# Minibinder variants against a Eubacteriales acetyl esterase

The target was an acetyl esterase from Eubacteriales.

Target sequence: MKKILEVEIKDDILTLASDIVYEQKLDWCNATVRPLKLSLIRPRNYFNYDCSATYPLLVWICGGGFAGVDHNVWVPELVYFAKRGFAVACISYSVKDETRFPERETEVKSAIRYLRAHAGMYNINTDHIVIMGESAGAYLAAFTGLTNKEQEYEKGDNLNEDSFLITKVLAGNLWIGTNKK

Starting binder sequence: GLLVVVVMQFFPDGGPLAITLTVFAFNEDDDDDDDFSEEDLEFIDRLIPQLPQFARRVLERRNQ

This is the structural model for those sequences.
Amino acid sequence: MKKILEVEIKDDILTLASDIVYEQKLDWCNATVRPLKLSLIRPRNYFNYDCSATYPLLVWICGGGFAGVDHNVWVPELVYFAKRGFAVACISYSVKDETRFPERETEVKSAIRYLRAHAGMYNINTDHIVIMGESAGAYLAAFTGLTNKEQEYEKGDNLNEDSFLITKVLAGNLWIGTNKK
Amino acid sequence: GLLVVVVMQFFPDGGPLAITLTVFAFNEDDDDDDDFSEEDLEFIDRLIPQLPQFARRVLERRNQ
């Protein structure tokens, strides 16, 4: 006699494409080429691969004082947004003495252009983009949004795409504290 | 399209950690001087409640 067990599926499956190269850079000595990378976390329907479904893009820019932080360290926390219907891109950028202003800033914009150029491949709906960052990454996120009209910061690959065109701005501020013990 | 920028800052040095979130929303398209589309506003309305919840997770990770 065989028993059939019914199993409830509670969460969608997520996929991770790690260490996608979005740009190749010369090192500070012009001797070798180093890749700039992003990792992409996406929702996926467990029993129904809907290849036509697209998700708004969330670009995460980690901090670390530009001292060299693995762009993947926040992936476990960013699952929060991937479970909620975002395609989440965690990007790396040049650090330390690899770069000077505005190289990091142009790299972030280049990553966005890469994601726009390949949106069909990655199921990204580029009509709704969120750029989010903490500490040094917060500066890069803000710079990207506030300089969106400035063509002098559009350098690198995929220049047939624009990172964005700004026409209107809406801003707000929230304060969130912690309870200490 | 729509671009939303979320800036997370940690405050203060030497005291209890807190996060401020500054949110900017940018409209990419040139409309007839109207504000954001209904679709854009619906997206913002769905996004905003998620930000404090995610920010709390970030703050807890930094404090542990």

Every structure and binding outcome described here was predicted by computation, and none was measured.

## The binder's strands and their surroundings

The first variant changed binder Met8 to Pro. The methionine lay against target Trp60, Met132 and Glu134, and its backbone hydrogen-bonded to Gly133 and Ser135. The prediction flagged a large affinity loss relative to the starting design, and no reliable binding pose emerged. Proline lacks an amide hydrogen and fits strands poorly, so it probably disrupted both backbone pairing and side-chain packing.

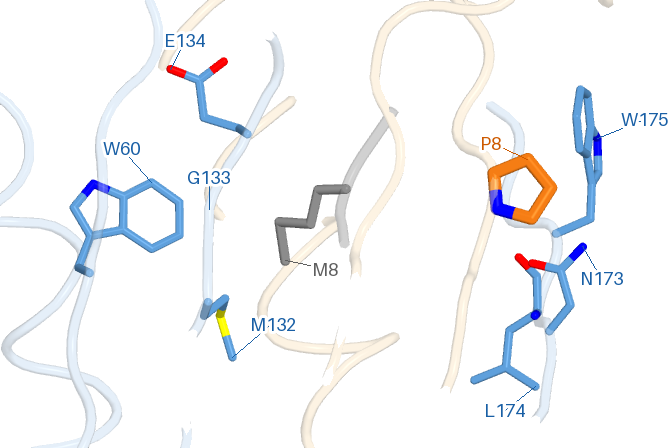
Binder Met8 to Pro, overlaid on the earlier pose near target Trp60, Met132, Gly133 and Glu134, with the old side chain gray, the new one orange and target residues blue. The close-ups each come from a single predicted structure, whose polar contacts are dashed; only those that persist from model to model count as bonds in the text.

Binder Phe24 to Trp came with Ala55 to Met. Phe24 rested on target Ala171, while Ala55 grazed Ile176. With both mutations, the binder was predicted to be a looser partner. Trp24 added contacts with target Ala142 and Val169, and Met55 remained marginal, but binder Met8, Phe11 and Leu21 lost contacts. The added bulk at either site may have unsettled the strands.

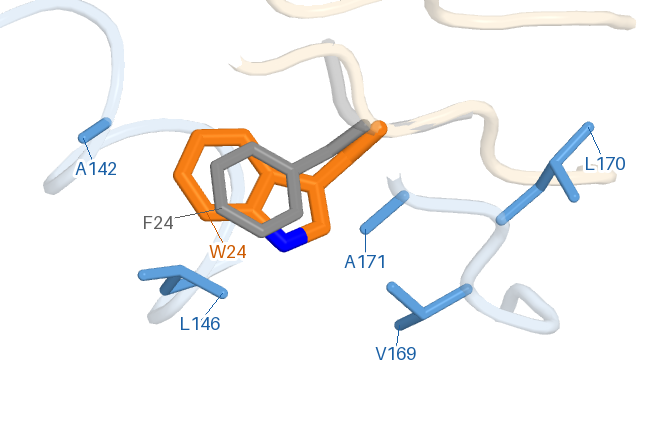
Binder Phe24 to Trp, with target Ala142, Val169 and Ala171.

Next came binder Glu28 to Ala and Val58 to Tyr. Glu28 formed a salt bridge with target Arg116 and touched Phe164, and Val58 sat against Trp74. Predicted affinity was essentially unaltered, so the starting design remained the running best. Ala28 gave up the bridge and touched target Leu165, while Tyr58 also reached Trp60 and hydrogen-bonded to Glu134. Gains and losses may have cancelled, or neither mattered much.

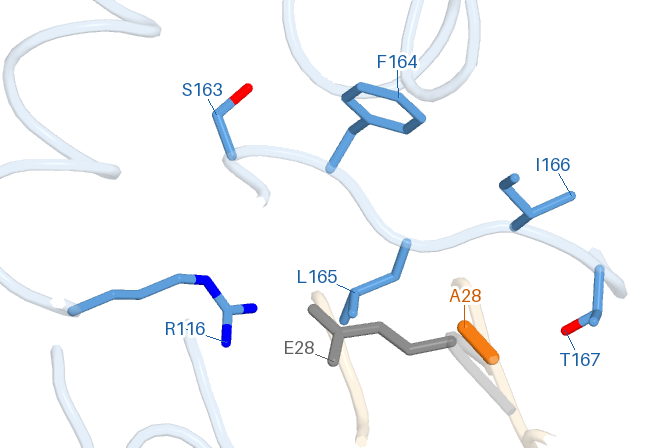
Binder Glu28 to Ala, with target Arg116, Phe164 and Leu165.

## The binder's helix and the target's aromatic residues

One variant combined binder Leu21 to Ile, Asp34 to Val and Leu47 to Phe. Leu21 paired with the backbone of target Leu174 and touched Ile176, Asp34 hydrogen-bonded to Lys168, and Leu47 met Phe86 and Val130. Against the target, these made for a comparable binder in the prediction. Phe47 extended to target Phe81 and Met132, but Ile21 kept only Ile176 and Val34 lost contact. Better filling under the helix may have offset those losses.

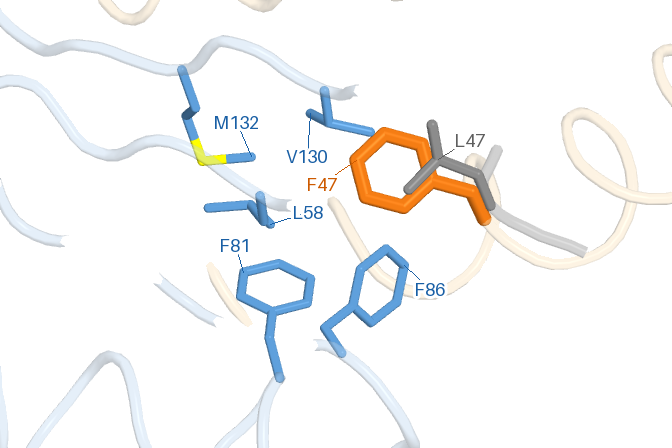
Binder Leu47 to Phe, with target Phe81, Phe86, Val130 and Met132.

Binder Phe43 to Arg replaced a ring nestled among target Pro56, Phe86, His128 and Val130. The computed flag was a large affinity loss, and the binder could not be placed with confidence. This mostly nonpolar pocket probably could not compensate for burying a charge.

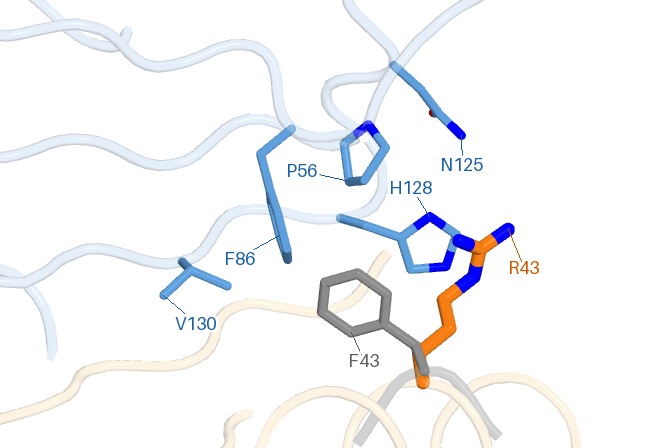
Binder Phe43 to Arg, with target Pro56, Phe86, His128 and Val130.

Binder Thr20 to Ser accompanied Phe54 to Arg. Thr20 leaned on target Trp175, and Phe54 sat among Trp60, Glu77, Leu78, Tyr80, Phe81 and Met132. With this pair built in, the binder was expected to be a far looser partner. No dependable pose was found. A charge in that aromatic cluster seemed the likelier cause, although the loss of Thr20's methyl group was not tested separately.

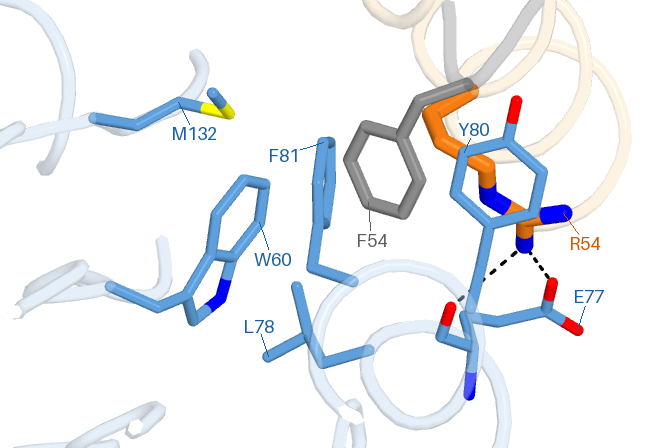
Binder Phe54 to Arg, with target Trp60, Glu77, Leu78, Tyr80, Phe81 and Met132.

Near the helix's end, binder Leu59 to Met was paired with Arg62 to Phe. Leu59 touched target Thr178, and Arg62 formed a salt bridge with Glu134. Modelled affinity stayed in the same class. Met59 only brushed target Ile176 and Gly177, and Phe62 made no lasting contact, suggesting that the original interactions contributed little.

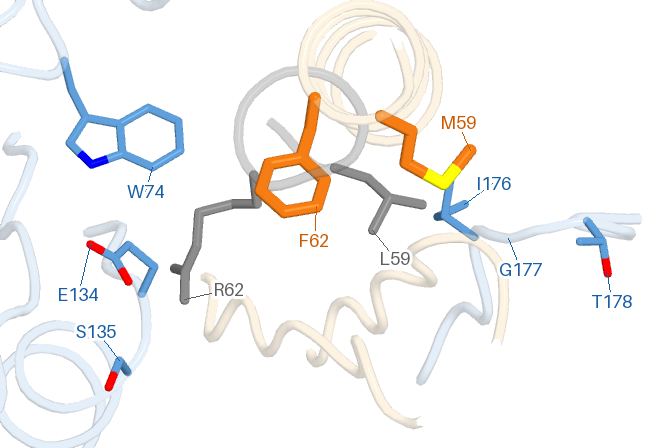
Binder Leu59 to Met and Arg62 to Phe, with target Glu134, Ile176, Gly177 and Thr178.

## The register of the binder's first strand

Binder Val4 to Ala, Gln9 to Met and Thr22 to Gly were tried together. Val4 paired with the backbone of target Ile129 and Ile131 and touched Val130, Gln9 had no regular partner, and Thr22 hydrogen-bonded to Asn173. The three made for a worse predicted binder. The pose shifted: Ala4 met target Phe164, Gly22 lost contact, and Met9 took up the contacts formerly made by binder Met8. The strand apparently slid by one residue, perhaps because the new methionine competed for that site or because alanine and glycine favor strands less.

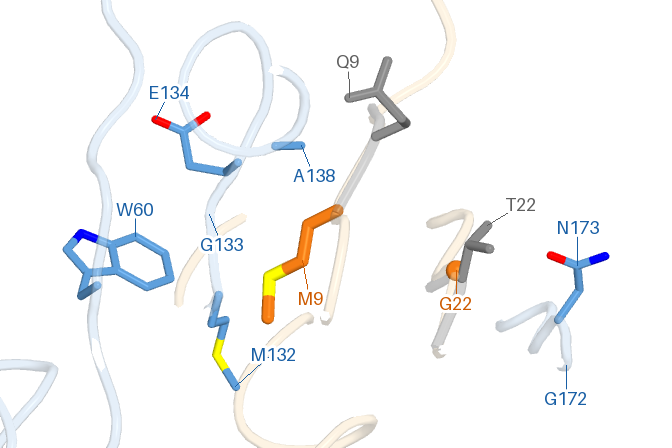
Binder Gln9 to Met and Thr22 to Gly, with target Trp60, Met132, Glu134 and Asn173.

Binder Val6 to Asn came with Asp33 to Trp. Val6 paired with the backbone of target Ile131 and Gly133 and lay against Met132, while Asp33 made a backbone hydrogen bond to Lys168. The prediction flagged an affinity loss. Again the pose moved, with Asn6 facing target Ala138, binder Val5 taking over Met132, and Trp33 skimming Leu170. A polar side chain plausibly suited this hydrophobic strand poorly, though the tryptophan may have contributed.

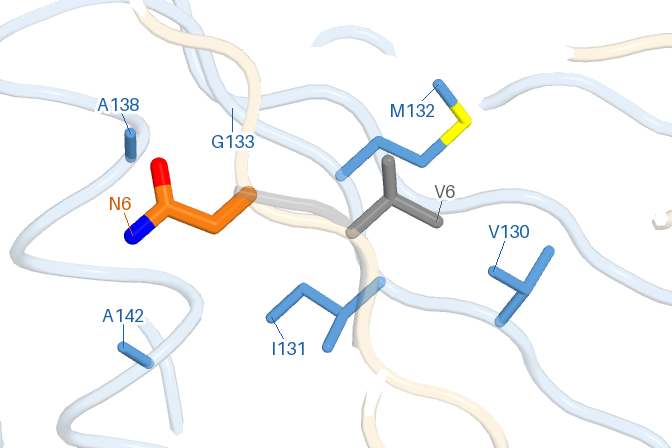
Binder Val6 to Asn, with target Ile131, Met132, Gly133 and Ala138.

## The binder's acidic loop and neighboring sites

Binder Glu28 to Asp and Leu59 to Thr altered the residues that met target Arg116 and Thr178, respectively. With them, the binder was predicted to be about as tight a partner as before. The shorter Asp28 touched target Phe164 but lost the salt bridge, and Thr59 fell out of contact. Together with the earlier alanine variant, this suggested that the bridge was dispensable.

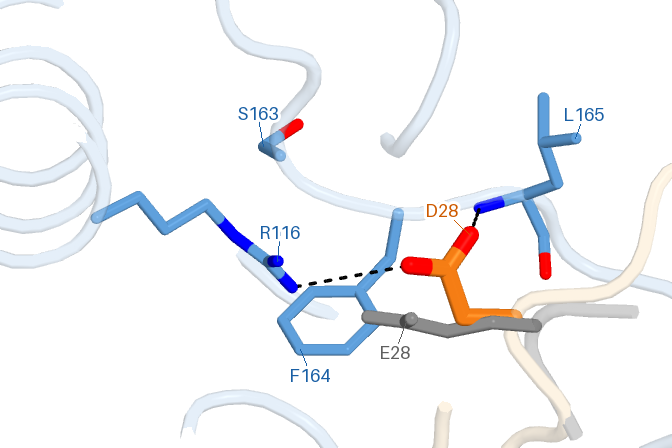
Binder Glu28 to Asp, with target Arg116 and Phe164.

Binder Asp34 to Phe changed a residue with a backbone hydrogen bond to target Lys168. Computed affinity was about unaltered. Phe34 kept that bond and lay along the lysine, while binder Phe11 lost its contact with target Trp175. As the valine variant also suggested, position 34 did not seem to need a charge.

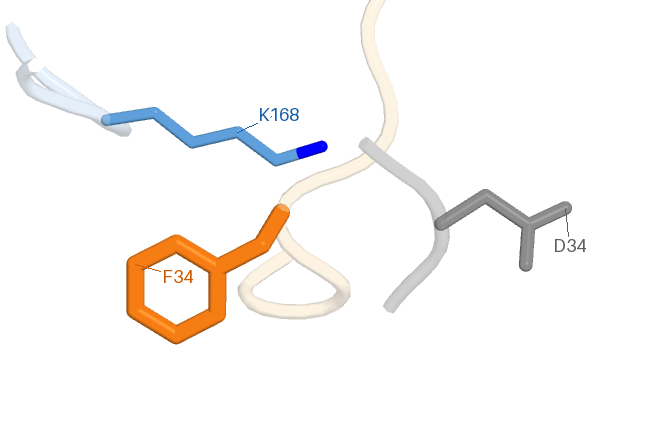
Binder Asp34 to Phe beside target Lys168, with the old binder overlaid on the new pose.

Binder Val4 to Ala returned, now with Phe36 to Tyr and Asp40 to Leu. Val4 paired with the target strand around Val130, Phe36 rested on target Leu170, and Asp40 hydrogen-bonded to His128. The combination made for a much worse predicted binder, with no trustworthy pose. Both variants containing Ala4 fared poorly, which cast suspicion on it, but the added hydroxyl at 36 or the lost carboxylate at 40 could also have mattered.

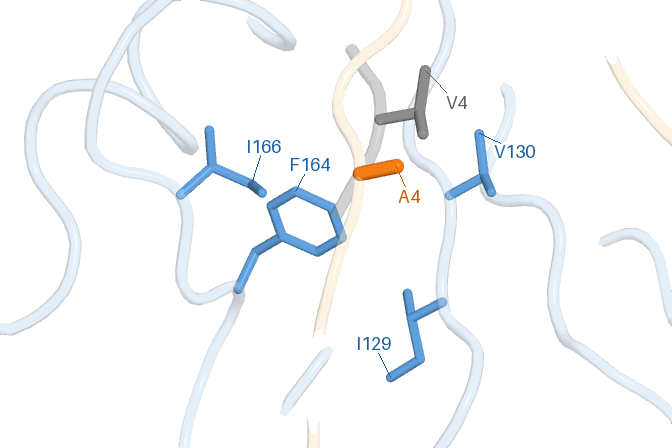
Binder Val4 to Ala, with target Ile129, Val130 and Phe164.

Binder Asn27 to Leu changed a residue whose backbone paired with target Thr167 and Lys168. It was flagged as making little predicted difference to affinity. Leu27 kept those bonds and added side-chain contact with the lysine, consistent with a position that worked mainly through its backbone.

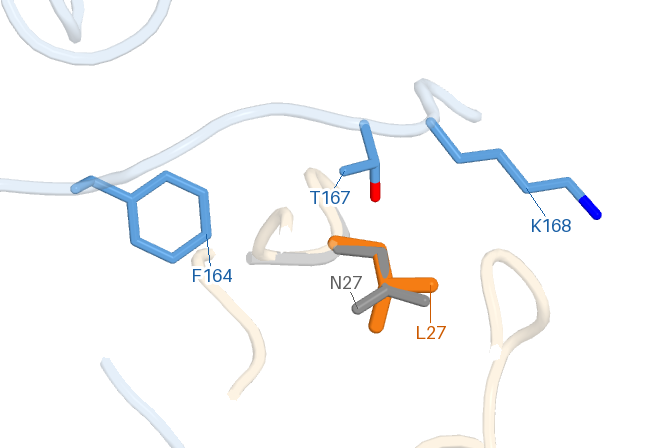
Binder Asn27 to Leu, with target Thr167 and Lys168.

Binder Pro16 to Arg, Asp30 to Ser and Asp33 to Gln came together. Pro16 and Asp30 lightly touched target Lys180 and Thr167, respectively, and Asp33 made its backbone bond to Lys168. With these mutations, the binder was predicted to be a tighter partner, and it became the running best. Arg16 had no stable contact, Ser30 grazed target Leu165, Gln33 made a backbone bond to Thr167, and binder Ile19 gained packing against target Ile176. These small changes did not clearly explain the gain, though thinning the loop's crowded negative charge may have helped.

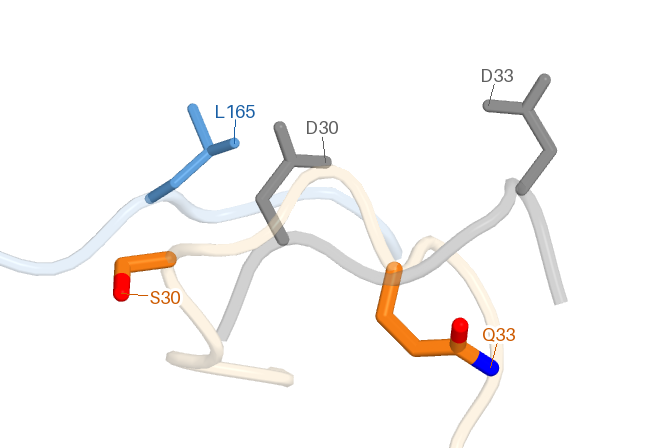
Binder Asp30 to Ser and Asp33 to Gln near target Leu165, with the old binder overlaid on the new pose.

On that background, binder Ala25 to Pro altered a second-strand residue paired with the backbone of target Leu170. Predicted affinity was compromised, and the mutation was dropped. Pro25 lost the pairing and only skimmed target Ile166 and Lys168, while binder Thr20 and Leu21 also lost contacts. As at position 8, proline probably interrupted the shared sheet.

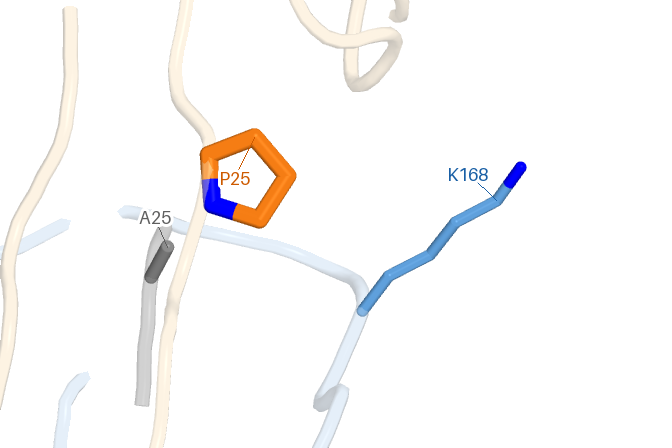
Binder Ala25 to Pro near target Lys168, with the old binder overlaid on the new pose.

## Along the binder's helix

Binder Phe11 to Pro was combined with Phe43 to Tyr. In the running best, Phe11 had no consistent target contact, and Phe43 occupied the pocket of target Pro56, Phe86, His128 and Val130. The pair made for a far worse binder in the prediction. Tyr43 kept the same neighbors and Pro11 brushed target Trp175, but binder Leu3 and Phe10 lost contacts. A hydroxyl in the pocket that had not accepted arginine, a proline distorting the strand, or both may have been responsible.

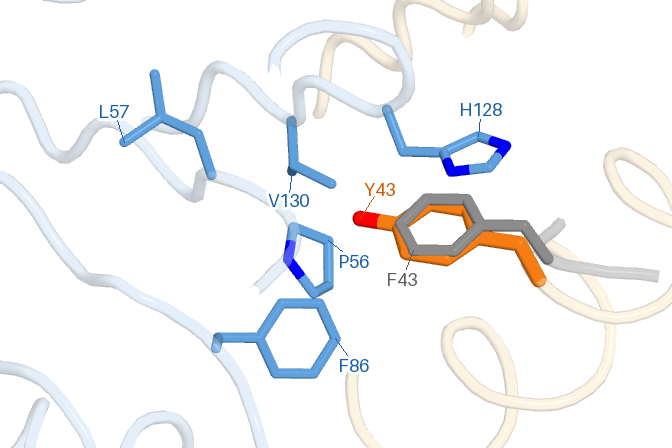
Binder Phe43 to Tyr, with target Pro56, Phe86, His128 and Val130.

Binder Gln33 to Pro came with Gln53 to Asp. Gln33 made a backbone bond to target Thr167, and Gln53 both touched and hydrogen-bonded to Tyr80. The prediction flagged an affinity gain, and both mutations joined the running best. Pro33 rested against target Thr167 and Asp53 kept the Tyr80 interactions, while binder Asn27 and Asp35 lost bonds to target Lys168. The contacts offered no clear explanation, although proline may have stiffened the loop.

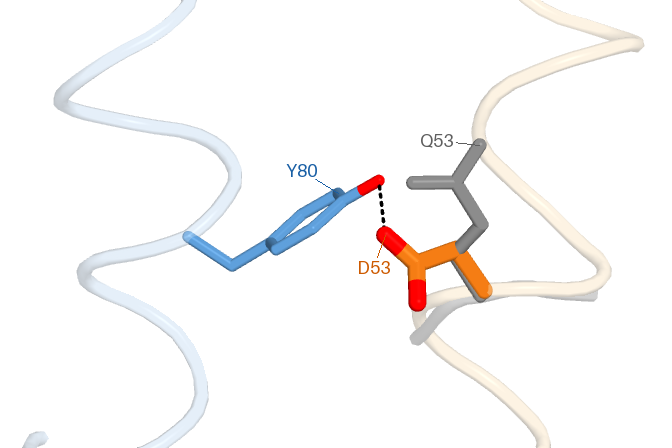
Binder Gln53 to Asp, with target Tyr80.

Binder Pro52 to Gly replaced a helix residue lying against target Leu174. With this mutation, the binder was expected to be a tighter partner, and it became the running best. Gly52 only grazed target Ile176, but binder Met8 and Phe10 gained contact with target Trp74, and binder Leu21 with target Leu174, as a few other contacts lapsed. Removing the rigid ring may have let the helix and strands settle differently.

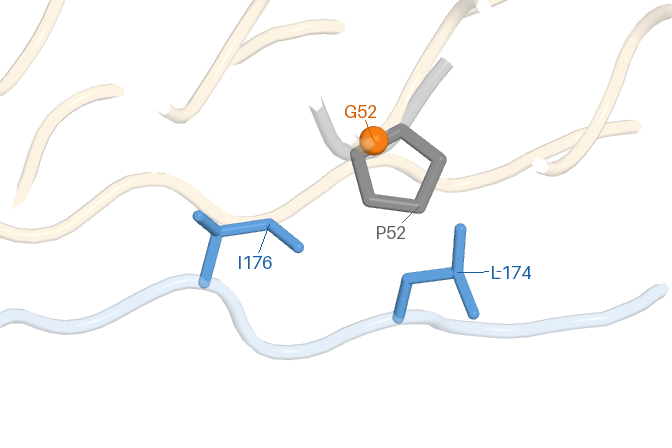
Binder Pro52 to Gly, with target Leu174 and Ile176.

## The overall interface

The best design carried binder Pro16 to Arg, Asp30 to Ser, Asp33 to Pro, Pro52 to Gly and Gln53 to Asp. It was predicted to bind far better than the starting design, with a confidently modelled interface.

Final binder sequence: GLLVVVVMQFFPDGGRLAITLTVFAFNEDSDDPDDFSEEDLEFIDRLIPQLGDFARRVLERRNQ

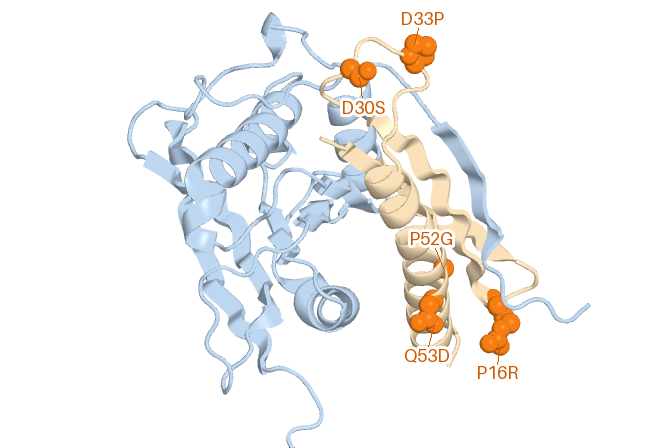
The whole final complex, with the target pale blue, the binder pale orange and side chains that differ from the start as orange spheres.

The predictions favored a binder with two uninterrupted strands, one pairing along target Asp127 through Gly133 and the other along Leu170 through Ile176. These suited hydrophobic side chains such as binder Val4, Val6, Met8, Phe24 and Phe26. On the helix, the predictions favored nonpolar rings at binder 43, beside target Phe86 and Val130, and at binder 54, beside target Tyr80 and Phe81, with a hydrogen-bonding residue at binder 53 facing that tyrosine.

The loop and the helix's far end tolerated varied side chains, and their salt bridges appeared optional. The gains came with a less acidic loop and with glycine in place of proline at binder 52. The predictions argued against proline at paired strand positions and charge in the aromatic pockets, and, less certainly, against small or polar replacements for the first strand's valines.